# Antibody Fv substitutions at a surface of ester cyclase

A loop aspartate stood out as the only acidic residue in a largely hydrophobic site on the target, an ester cyclase. All structures and effects described here were computed rather than measured, with each outcome drawn from a comparison of predicted interfaces.

Target sequence: MAANNLPHLQRFIEFINSGDTKIGQEVVSDSAIFHVPFGPEPLKGLDGYLHILGTMRGAFPDINWTLQETISEGDKVVARFETRGTHKGDFMGVPASGKSICMTALNIYRFADGKIVEERGQPDIFGLMMQIGAIPGPPPPSAS

Starting Fv: VH: QVQLVQSGAEVKKPGASVKVSCKASGYTFTIFYRHWVRQAPGQGLEYMGWIIRISGIANYAQKFQGRVTMTRDTSISTVYMEVRRLRSDDTAVYYCATKIFYDEVWGQGTLVTVSS VL: DIVMTQSPSSLSASVGDRVTITCRASQNIDNALHWYQHEPGKAPKLLIYANYPHSGGVTSRFSGSGSGTDFTLTISTLQPEDFATYYCLQAGSQEKTFGGGTKVDIK

The two are predicted to dock like this:
Amino acid sequence: MAANNLPHLQRFIEFINSGDTKIGQEVVSDSAIFHVPFGPEPLKGLDGYLHILGTMRGAFPDINWTLQETISEGDKVVARFETRGTHKGDFMGVPASGKSICMTALNIYRFADGKIVEERGQPDIFGLMMQIGAIPGPPPPSAS
Amino acid sequence: QVQLVQSGAEVKKPGASVKVSCKASGYTFTIFYRHWVRQAPGQGLEYMGWIIRISGIANYAQKFQGRVTMTRDTSISTVYMEVRRLRSDDTAVYYCATKIFYDEVWGQGTLVTVSS
Amino acid sequence: DIVMTQSPSSLSASVGDRVTITCRASQNIDNALHWYQHEPGKAPKLLIYANYPHSGGVTSRFSGSGSGTDFTLTISTLQPEDFATYYCLQAGSQEKTFGGGTKVDIK
């Protein structure tokens, strides 16, 4: 019978919100492939994902991922996240702005034997870059 | 891949100005900032400032305020850094750099020599 | 301005040694501290981004630690290719600041 992979995804969220590499070792395949924004080469395995986590926590030390909804089919789970934090470090060359952020993402996770073997994601990087001031956004609403 | 190519070496006299270009190639849409760093002979790395690609807003390290101007031309994916009122201690290799999500890209460096 | 104090300014070590280099920030910068390797005649190379190895050829021999004001770069087993000058860079403010550098000479 095909396994229900939602519990494995929830365990992965515990890993990324805690940074606990013991949990990471449970949930990430040694052969996992993580497709990253704007990059030609995917990152590999737990070490590959730790670069992603380091990028995010270096810029947003208080970052937290909250699972909003999922759709499961076969060996895949599509997950919608909201990611919140405060911009206190460098992000993609953008200096700390002190601004609070909320970034949404839609990610496809593929599982084998209860572990993530592939992630393809579409994070709202332009929304994030607008929130931290790297891209001009629309004028702010008038104060009243 | 993203690459940064800088203009060639310059020899200048004190009091002149120099304008160094930094052209990005590849998938340049992902480049939000350009940073400038220099190294004088026998010295460490020195951060000069940054410019936002889209807005053109720049920030300069305090040491360079009033003498350095950064501009951009988004139509050719190029950033310019100009140092005015050059002094002999401005002799250095000048680097531009940017960070994409998982990687950091540097230009090859531009030697500026200021001599009388 | 955030001042970065890096030590030592130079050191000599043998292949296989464990090497540590420190940076102290003049004020709290949370995790916003990066480490660069620089060889003469080449552009600087990012090694460690906020205590995580930067992808792009960084080996597991390099690790960063610390937060707040005190930061350490560790080279666990020094190799011949590690002969270079190392710099910390703080990015916790609009104006980034390099440390003074540490030249590592391999005997």

Binder residues are marked HC (heavy chain) or LC (light chain) and numbered sequentially along each chain. Unmarked residues belong to the target. At the start, D90 formed a salt bridge with LC K96, while HC aromatic residues lay against nonpolar side chains such as V36, M92 and P95.

## HC CDR3 and the flanking loops

The first mutant combined HC F to L at position 29, HC F to S at position 101 and LC D to Y at position 30. HC F29 had touched F126, HC F101 had sat among V36, I52, T55, M56, F91 and M92, and LC D30 had grazed P61 and K88. It ranked about level with the start and was not kept. The pose shifted and both HC positions lost steady contact, while LC Y30 met G54, R57, G58 and P61, perhaps compensating.

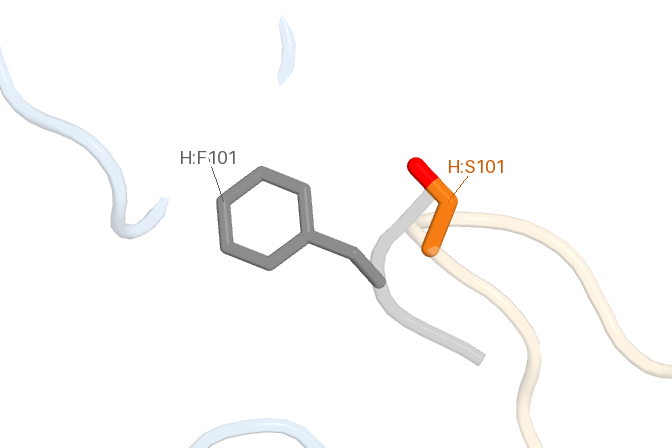
HC F to S at position 101, with the old binder laid onto the new pose, the old side chain gray and the new one orange; target residues, elsewhere blue, are too distant to be drawn. Only one of the repeated predictions is pictured each time, with dashes for its possible hydrogen bonds; the description keeps to bonds found in a majority of the models.

HC F to T at position 101 altered the same hydrophobic contact, alongside LC S to L at position 55 and LC Q to S at position 94. LC S55 had brushed H51, and LC Q94 had brushed P95 and A96. This mutant was predicted to bind far worse than the start. No reliable pose emerged, possibly because the ring was lost with nothing to offset it.

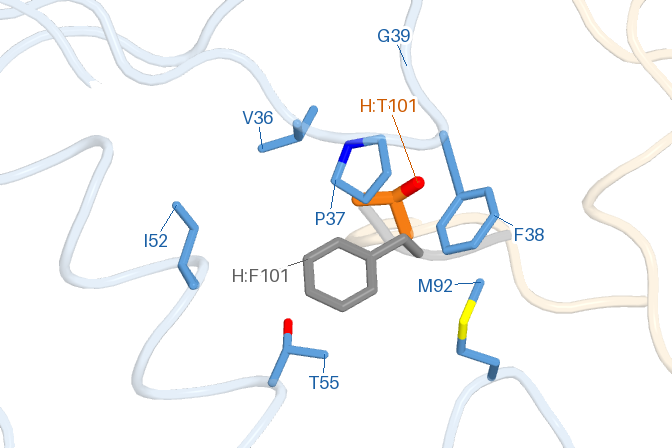
HC F to T at position 101, with target V36, I52, T55 and M92.

Next came HC I to R at position 54, LC D to G at position 30 and LC K to R at position 96. The old residues had, respectively, rested on I135 and P136, grazed P61 and K88, and paired with D90. The mutant ranked far lower and could not be placed with confidence. Putting a charge against nonpolar I135 and P136 was a plausible cause, though it was not isolated.

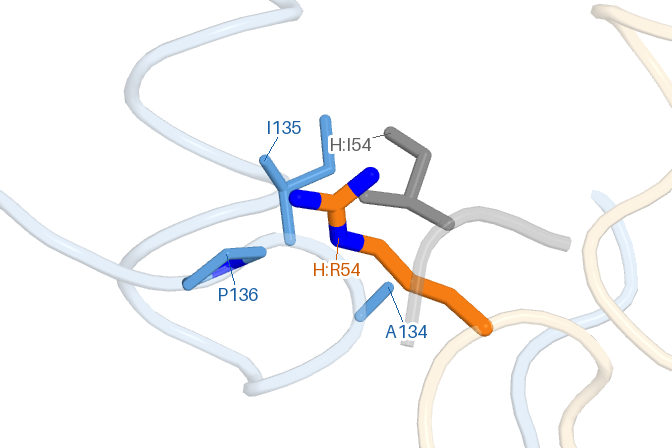
HC I to R at position 54, with target A134, I135 and P136.

## The target helix and its neighbours

Still on the starting design, the LC received N to L at position 31, Y to V at position 52 and H to V at position 54. LC N31 had lightly touched R57 and P61, LC Y52 had covered G54, and LC H54 had skimmed H51. This mutant came out ahead in the prediction and became the best design so far. LC L31 lay against R57 and LC V52 against H51 and G54, while LC V54 made no lasting contact. Compact aliphatic groups may have fitted the helix face more closely.

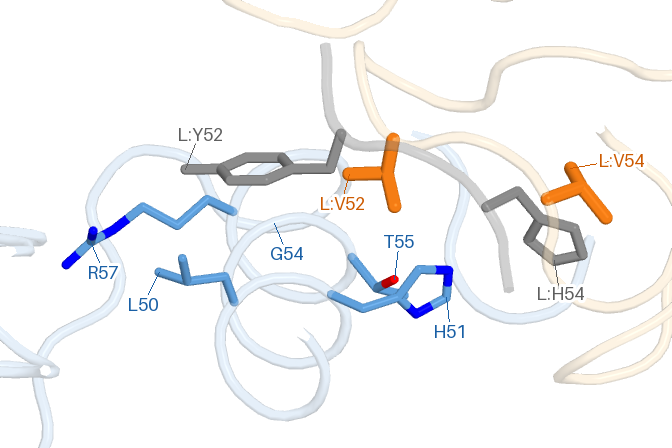
LC Y to V at position 52 and H to V at position 54, with target H51, G54 and T55.

The following mutant carried HC T to S at position 30, HC Y to N at position 102 and LC L to F at position 31. HC T30 had contacted F38, HC Y102 had only skirted V36, P37 and G39, and LC L31 had leaned on R57. It fell far behind the best design so far in the prediction. Without a dependable pose, contacts could not explain the drop, although asparagine seemed a poor match for the nonpolar surface around V36.

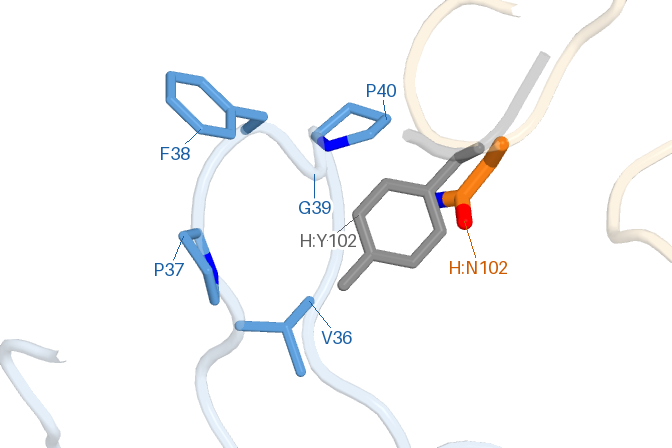
HC Y to N at position 102, laid onto the earlier design's pose, with target V36 to P40.

HC Y to F at position 102 was then combined with LC A to L at position 50 and LC A to T at position 91. All the old contacts were slight: HC Y102 near V36, LC A50 near G58, and LC A91 near K88 to D90 and A96. Predicted binding was far worse, and the pose was uncertain. Leucine may have crowded the helix at G58, but any of the substitutions could have contributed.

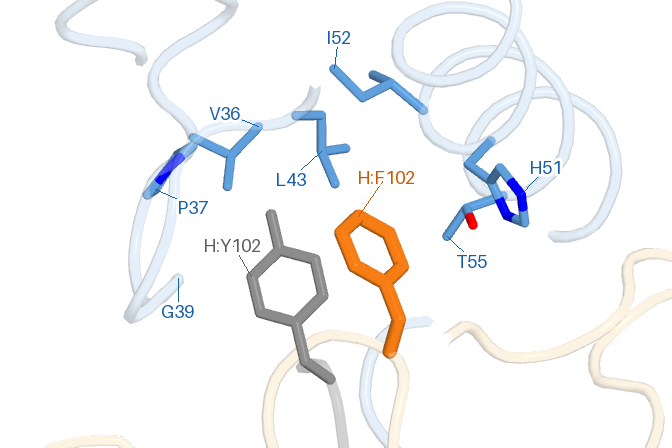
HC Y to F at position 102, with target V36, L43, I52 and T55.

## The D90 loop and HC CDR2

HC H to Q at position 35 was paired with LC L to D at position 31. The histidine had hydrogen-bonded to the G93 backbone and touched P95, and the leucine had contacted R57. The pair ranked far lower and gave no trustworthy pose. Flexible glutamine may have failed to reproduce the ring's geometry, and an acidic residue near R57 did not rescue the design.

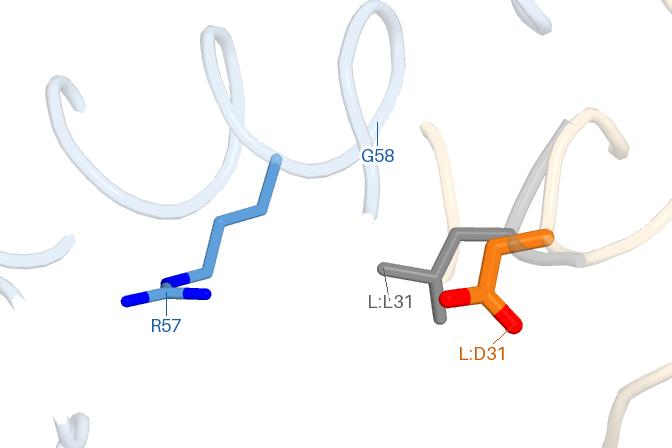
LC L to D at position 31, with target R57 and G58.

Another mutant joined HC I to N at position 52, HC S to T at position 55, HC K to R at position 99 and LC A to T at position 91. HC I52 had grazed G133 and A134, HC S55 had lacked a steady partner, HC K99 had lain on M92 and G93, and LC A91 had skimmed the D90 loop. It was predicted to bind better, and all four substitutions were carried forward.

HC N52 hydrogen-bonded to the G133 and A134 backbone, HC T55 reached P136, HC R99 formed a salt bridge with D90, and LC T91 bonded to the D90 backbone. These added polar pairings probably helped together. LC T91 was evidently tolerable, despite its presence in an earlier low-ranking mutant.

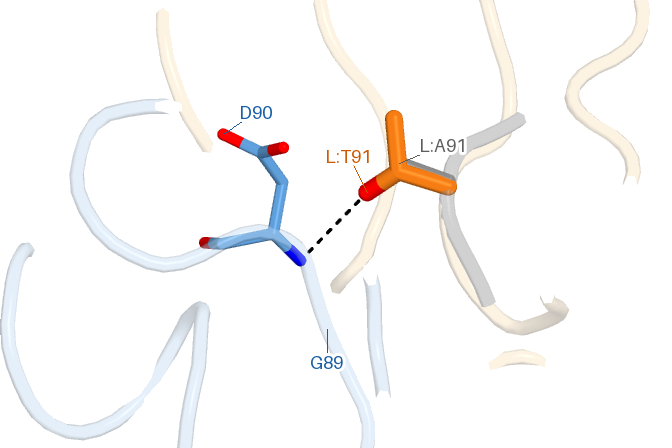
LC A to T at position 91, with target G89 and D90.

## The nonpolar patches and their edges

On that design, HC I to T at position 100 accompanied HC Y to L at position 102. The isoleucine had made no stable contact, and the tyrosine by then lay against G39 and M92. The mutant ranked higher and became the best design so far. HC L102 settled among V36, L43 and T55, whereas HC T100 only brushed M92. A branched aliphatic side chain probably suited this patch, though the threonine may also have influenced the loop.

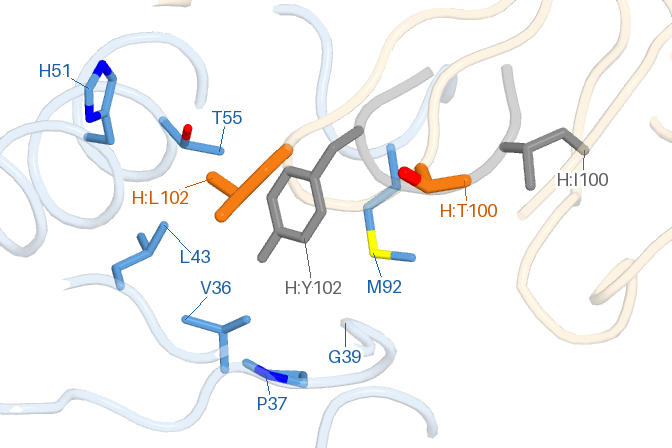
HC Y to L at position 102 and I to T at position 100, with target V36, L43, T55 and M92.

The next set comprised HC F to I at position 32, HC N to S at position 52, LC V to L at position 54 and LC S to I at position 55. HC F32 had contacted M92, F126, M129 and I135, HC N52 had bonded to the A134 backbone, and both LC residues had grazed H51. The prediction put this mutant far behind. HC I32 touched V94 and A134 instead, HC S52 lost contact, LC L54 stayed marginal and LC I55 pressed on H51. Serine may have been too short to keep the hydrogen bond.

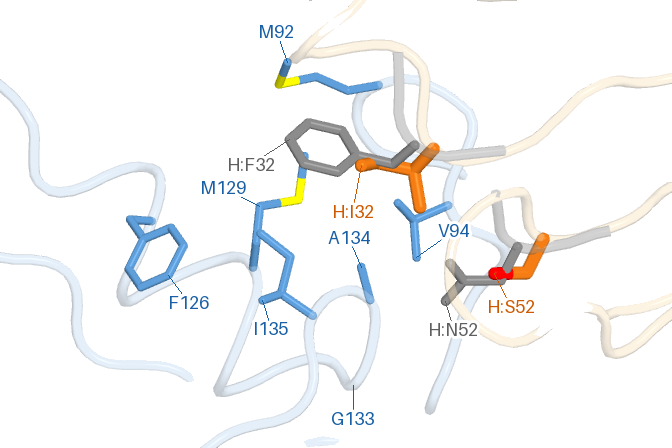
HC F to I at position 32 and N to S at position 52, with target V94, M129, A134 and I135.

HC N to G at position 52 replaced the same partner of A134. It came with LC G to L at position 92 and LC S to M at position 93, where the old residues had lightly touched A96 and, respectively, K88 and P95. This mutant ranked far lower. LC L92 reached K88, but HC G52 made no steady contact, and the bonds from LC T91 and LC Q94 to the backbone of D90 and A96 disappeared. Lost hydrogen bonding on both chains was the likely cost.

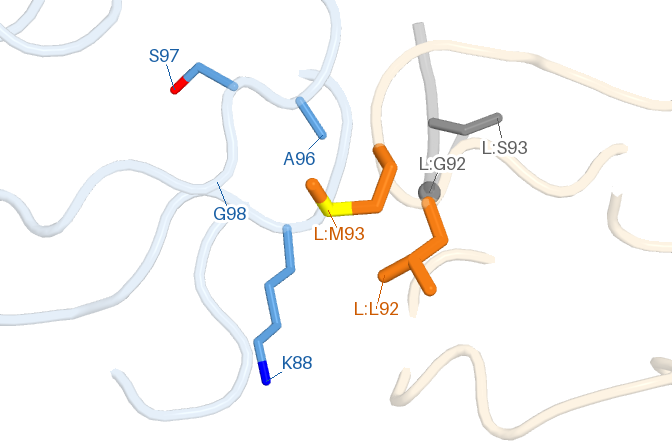
LC G to L at position 92 and S to M at position 93, with target K88, A96 and S97.

A further mutant held HC F to W at position 29, HC L to F at position 102 and LC Y to D at position 49. HC F29 had touched F126, HC L102 had occupied the V36 patch, and the framework residue LC Y49 had contacted T55 and bonded to the D90 backbone. It was predicted to bind worse. HC F102 still reached V36 and L43, but HC W29 lost contact and LC D49 merely grazed T55. Trading a hydrogen bond for a negative charge near D90 was probably unfavourable.

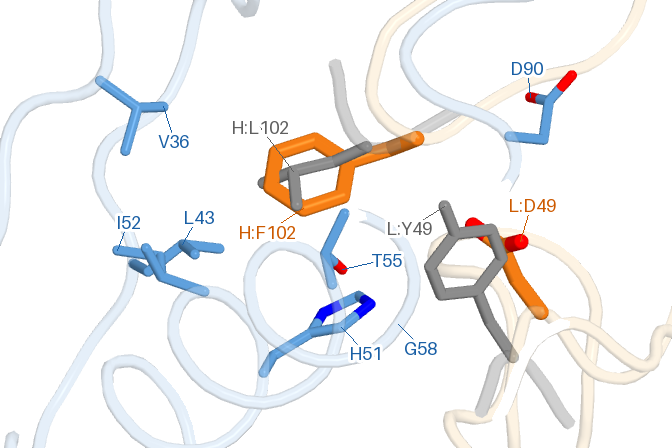
HC L to F at position 102 and LC Y to D at position 49, with target V36, L43, T55 and D90.

## Around H51, D90 and I135

LC V to E at position 52 and LC S to T at position 55 changed residues that had touched H51, the valine firmly and the serine faintly. The ranking was essentially unchanged, and neither was kept. LC E52 only skimmed L50 and G54 while LC T55 took up the H51 contact, suggesting an even exchange.

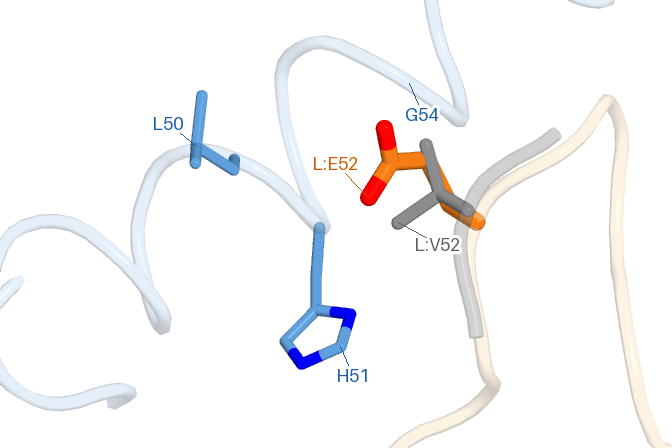
LC V to E at position 52, with target L50, H51 and G54.

LC E to L at position 95 was tested with LC K to R at position 96. The glutamate had lacked steady contact, and the lysine had paired with D90. This mutant came out ahead in the prediction and was retained. LC R96 kept the salt bridge, the intermittent one between HC R99 and D90 returned, and LC L95 remained off the target. Arginine's broad charged group, removal of a nearby negative charge, or both may have helped.

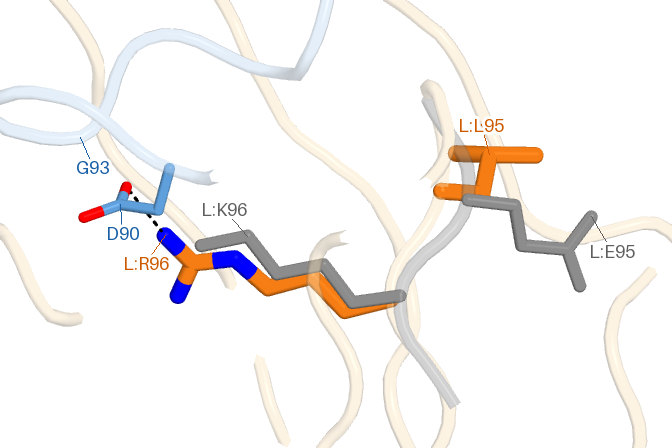
LC K to R at position 96 and E to L at position 95, with target D90 and G93.

HC F to G at position 32 was combined with HC I to V at position 54 and LC S to N at position 93. HC F32 had covered M129, A134 and I135, HC I54 had touched I135, and LC S93 had brushed P95 and A96. Predicted binding was about the same, and the substitutions were not kept. HC G32 lost contact, and the other two touched the target only lightly. New contacts from HC I31 to M129 and HC F29 to F38 may have made up the difference.

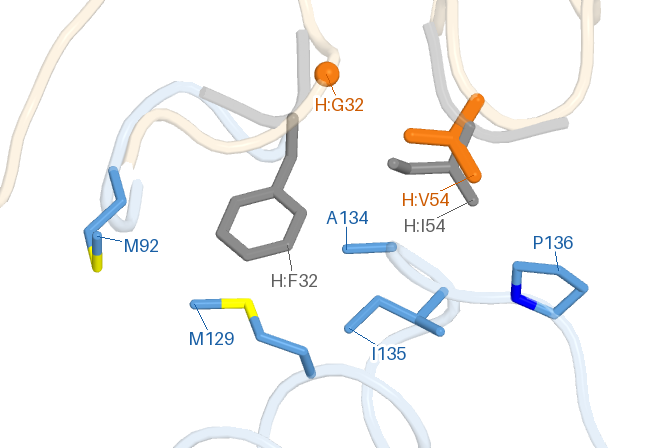
HC F to G at position 32 and I to V at position 54, with target M129, A134, I135 and P136.

## The whole interface

The best design overall carried HC N52, T55, R99, T100 and L102, together with LC L31, V52, V54, T91, L95 and R96. It ranked far higher than the start, and its interface was predicted with confidence.

Final Fv: VH: QVQLVQSGAEVKKPGASVKVSCKASGYTFTIFYRHWVRQAPGQGLEYMGWINRITGIANYAQKFQGRVTMTRDTSISTVYMEVRRLRSDDTAVYYCATRTFLDEVWGQGTLVTVSS VL: DIVMTQSPSSLSASVGDRVTITCRASQNIDLALHWYQHEPGKAPKLLIYANVPVSGGVTSRFSGSGSGTDFTLTISTLQPEDFATYYCLQTGSQLRTFGGGTKVDIK

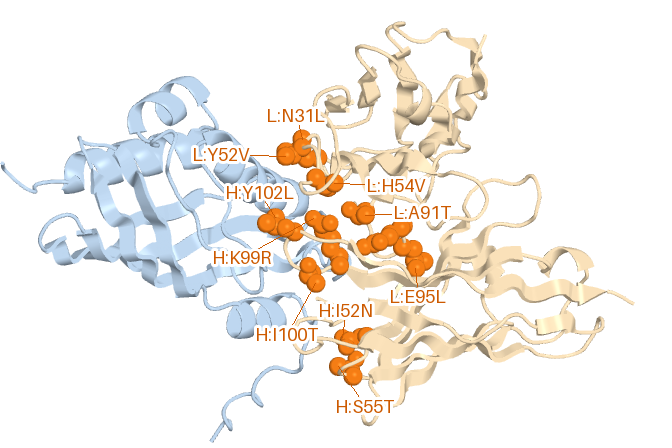
The final complex, with the target pale blue, the binder pale orange and side chains that differ from the start as orange spheres.

The predictions favoured surrounding D90 with positive charge from HC R99 and LC R96 and with hydrogen bonds from LC Y49 and LC T91. They also favoured polar side chains able to reach the target backbone, namely HC H35 at G93, HC N52 at A134 and LC Q94 at A96. The nonpolar surface was best served by an aromatic ring at HC 101, leucine at HC 102, and aliphatic residues at LC 31 and LC 52 along the helix. The ring at HC 32 was dispensable in one combination.

Because substitutions always came in groups, each preference remained an inference. With that limit, the predictions argued against shortening HC N52, replacing HC H35, placing charge against I135 or an acidic residue near D90, and adding bulk at LC 50 or LC 92.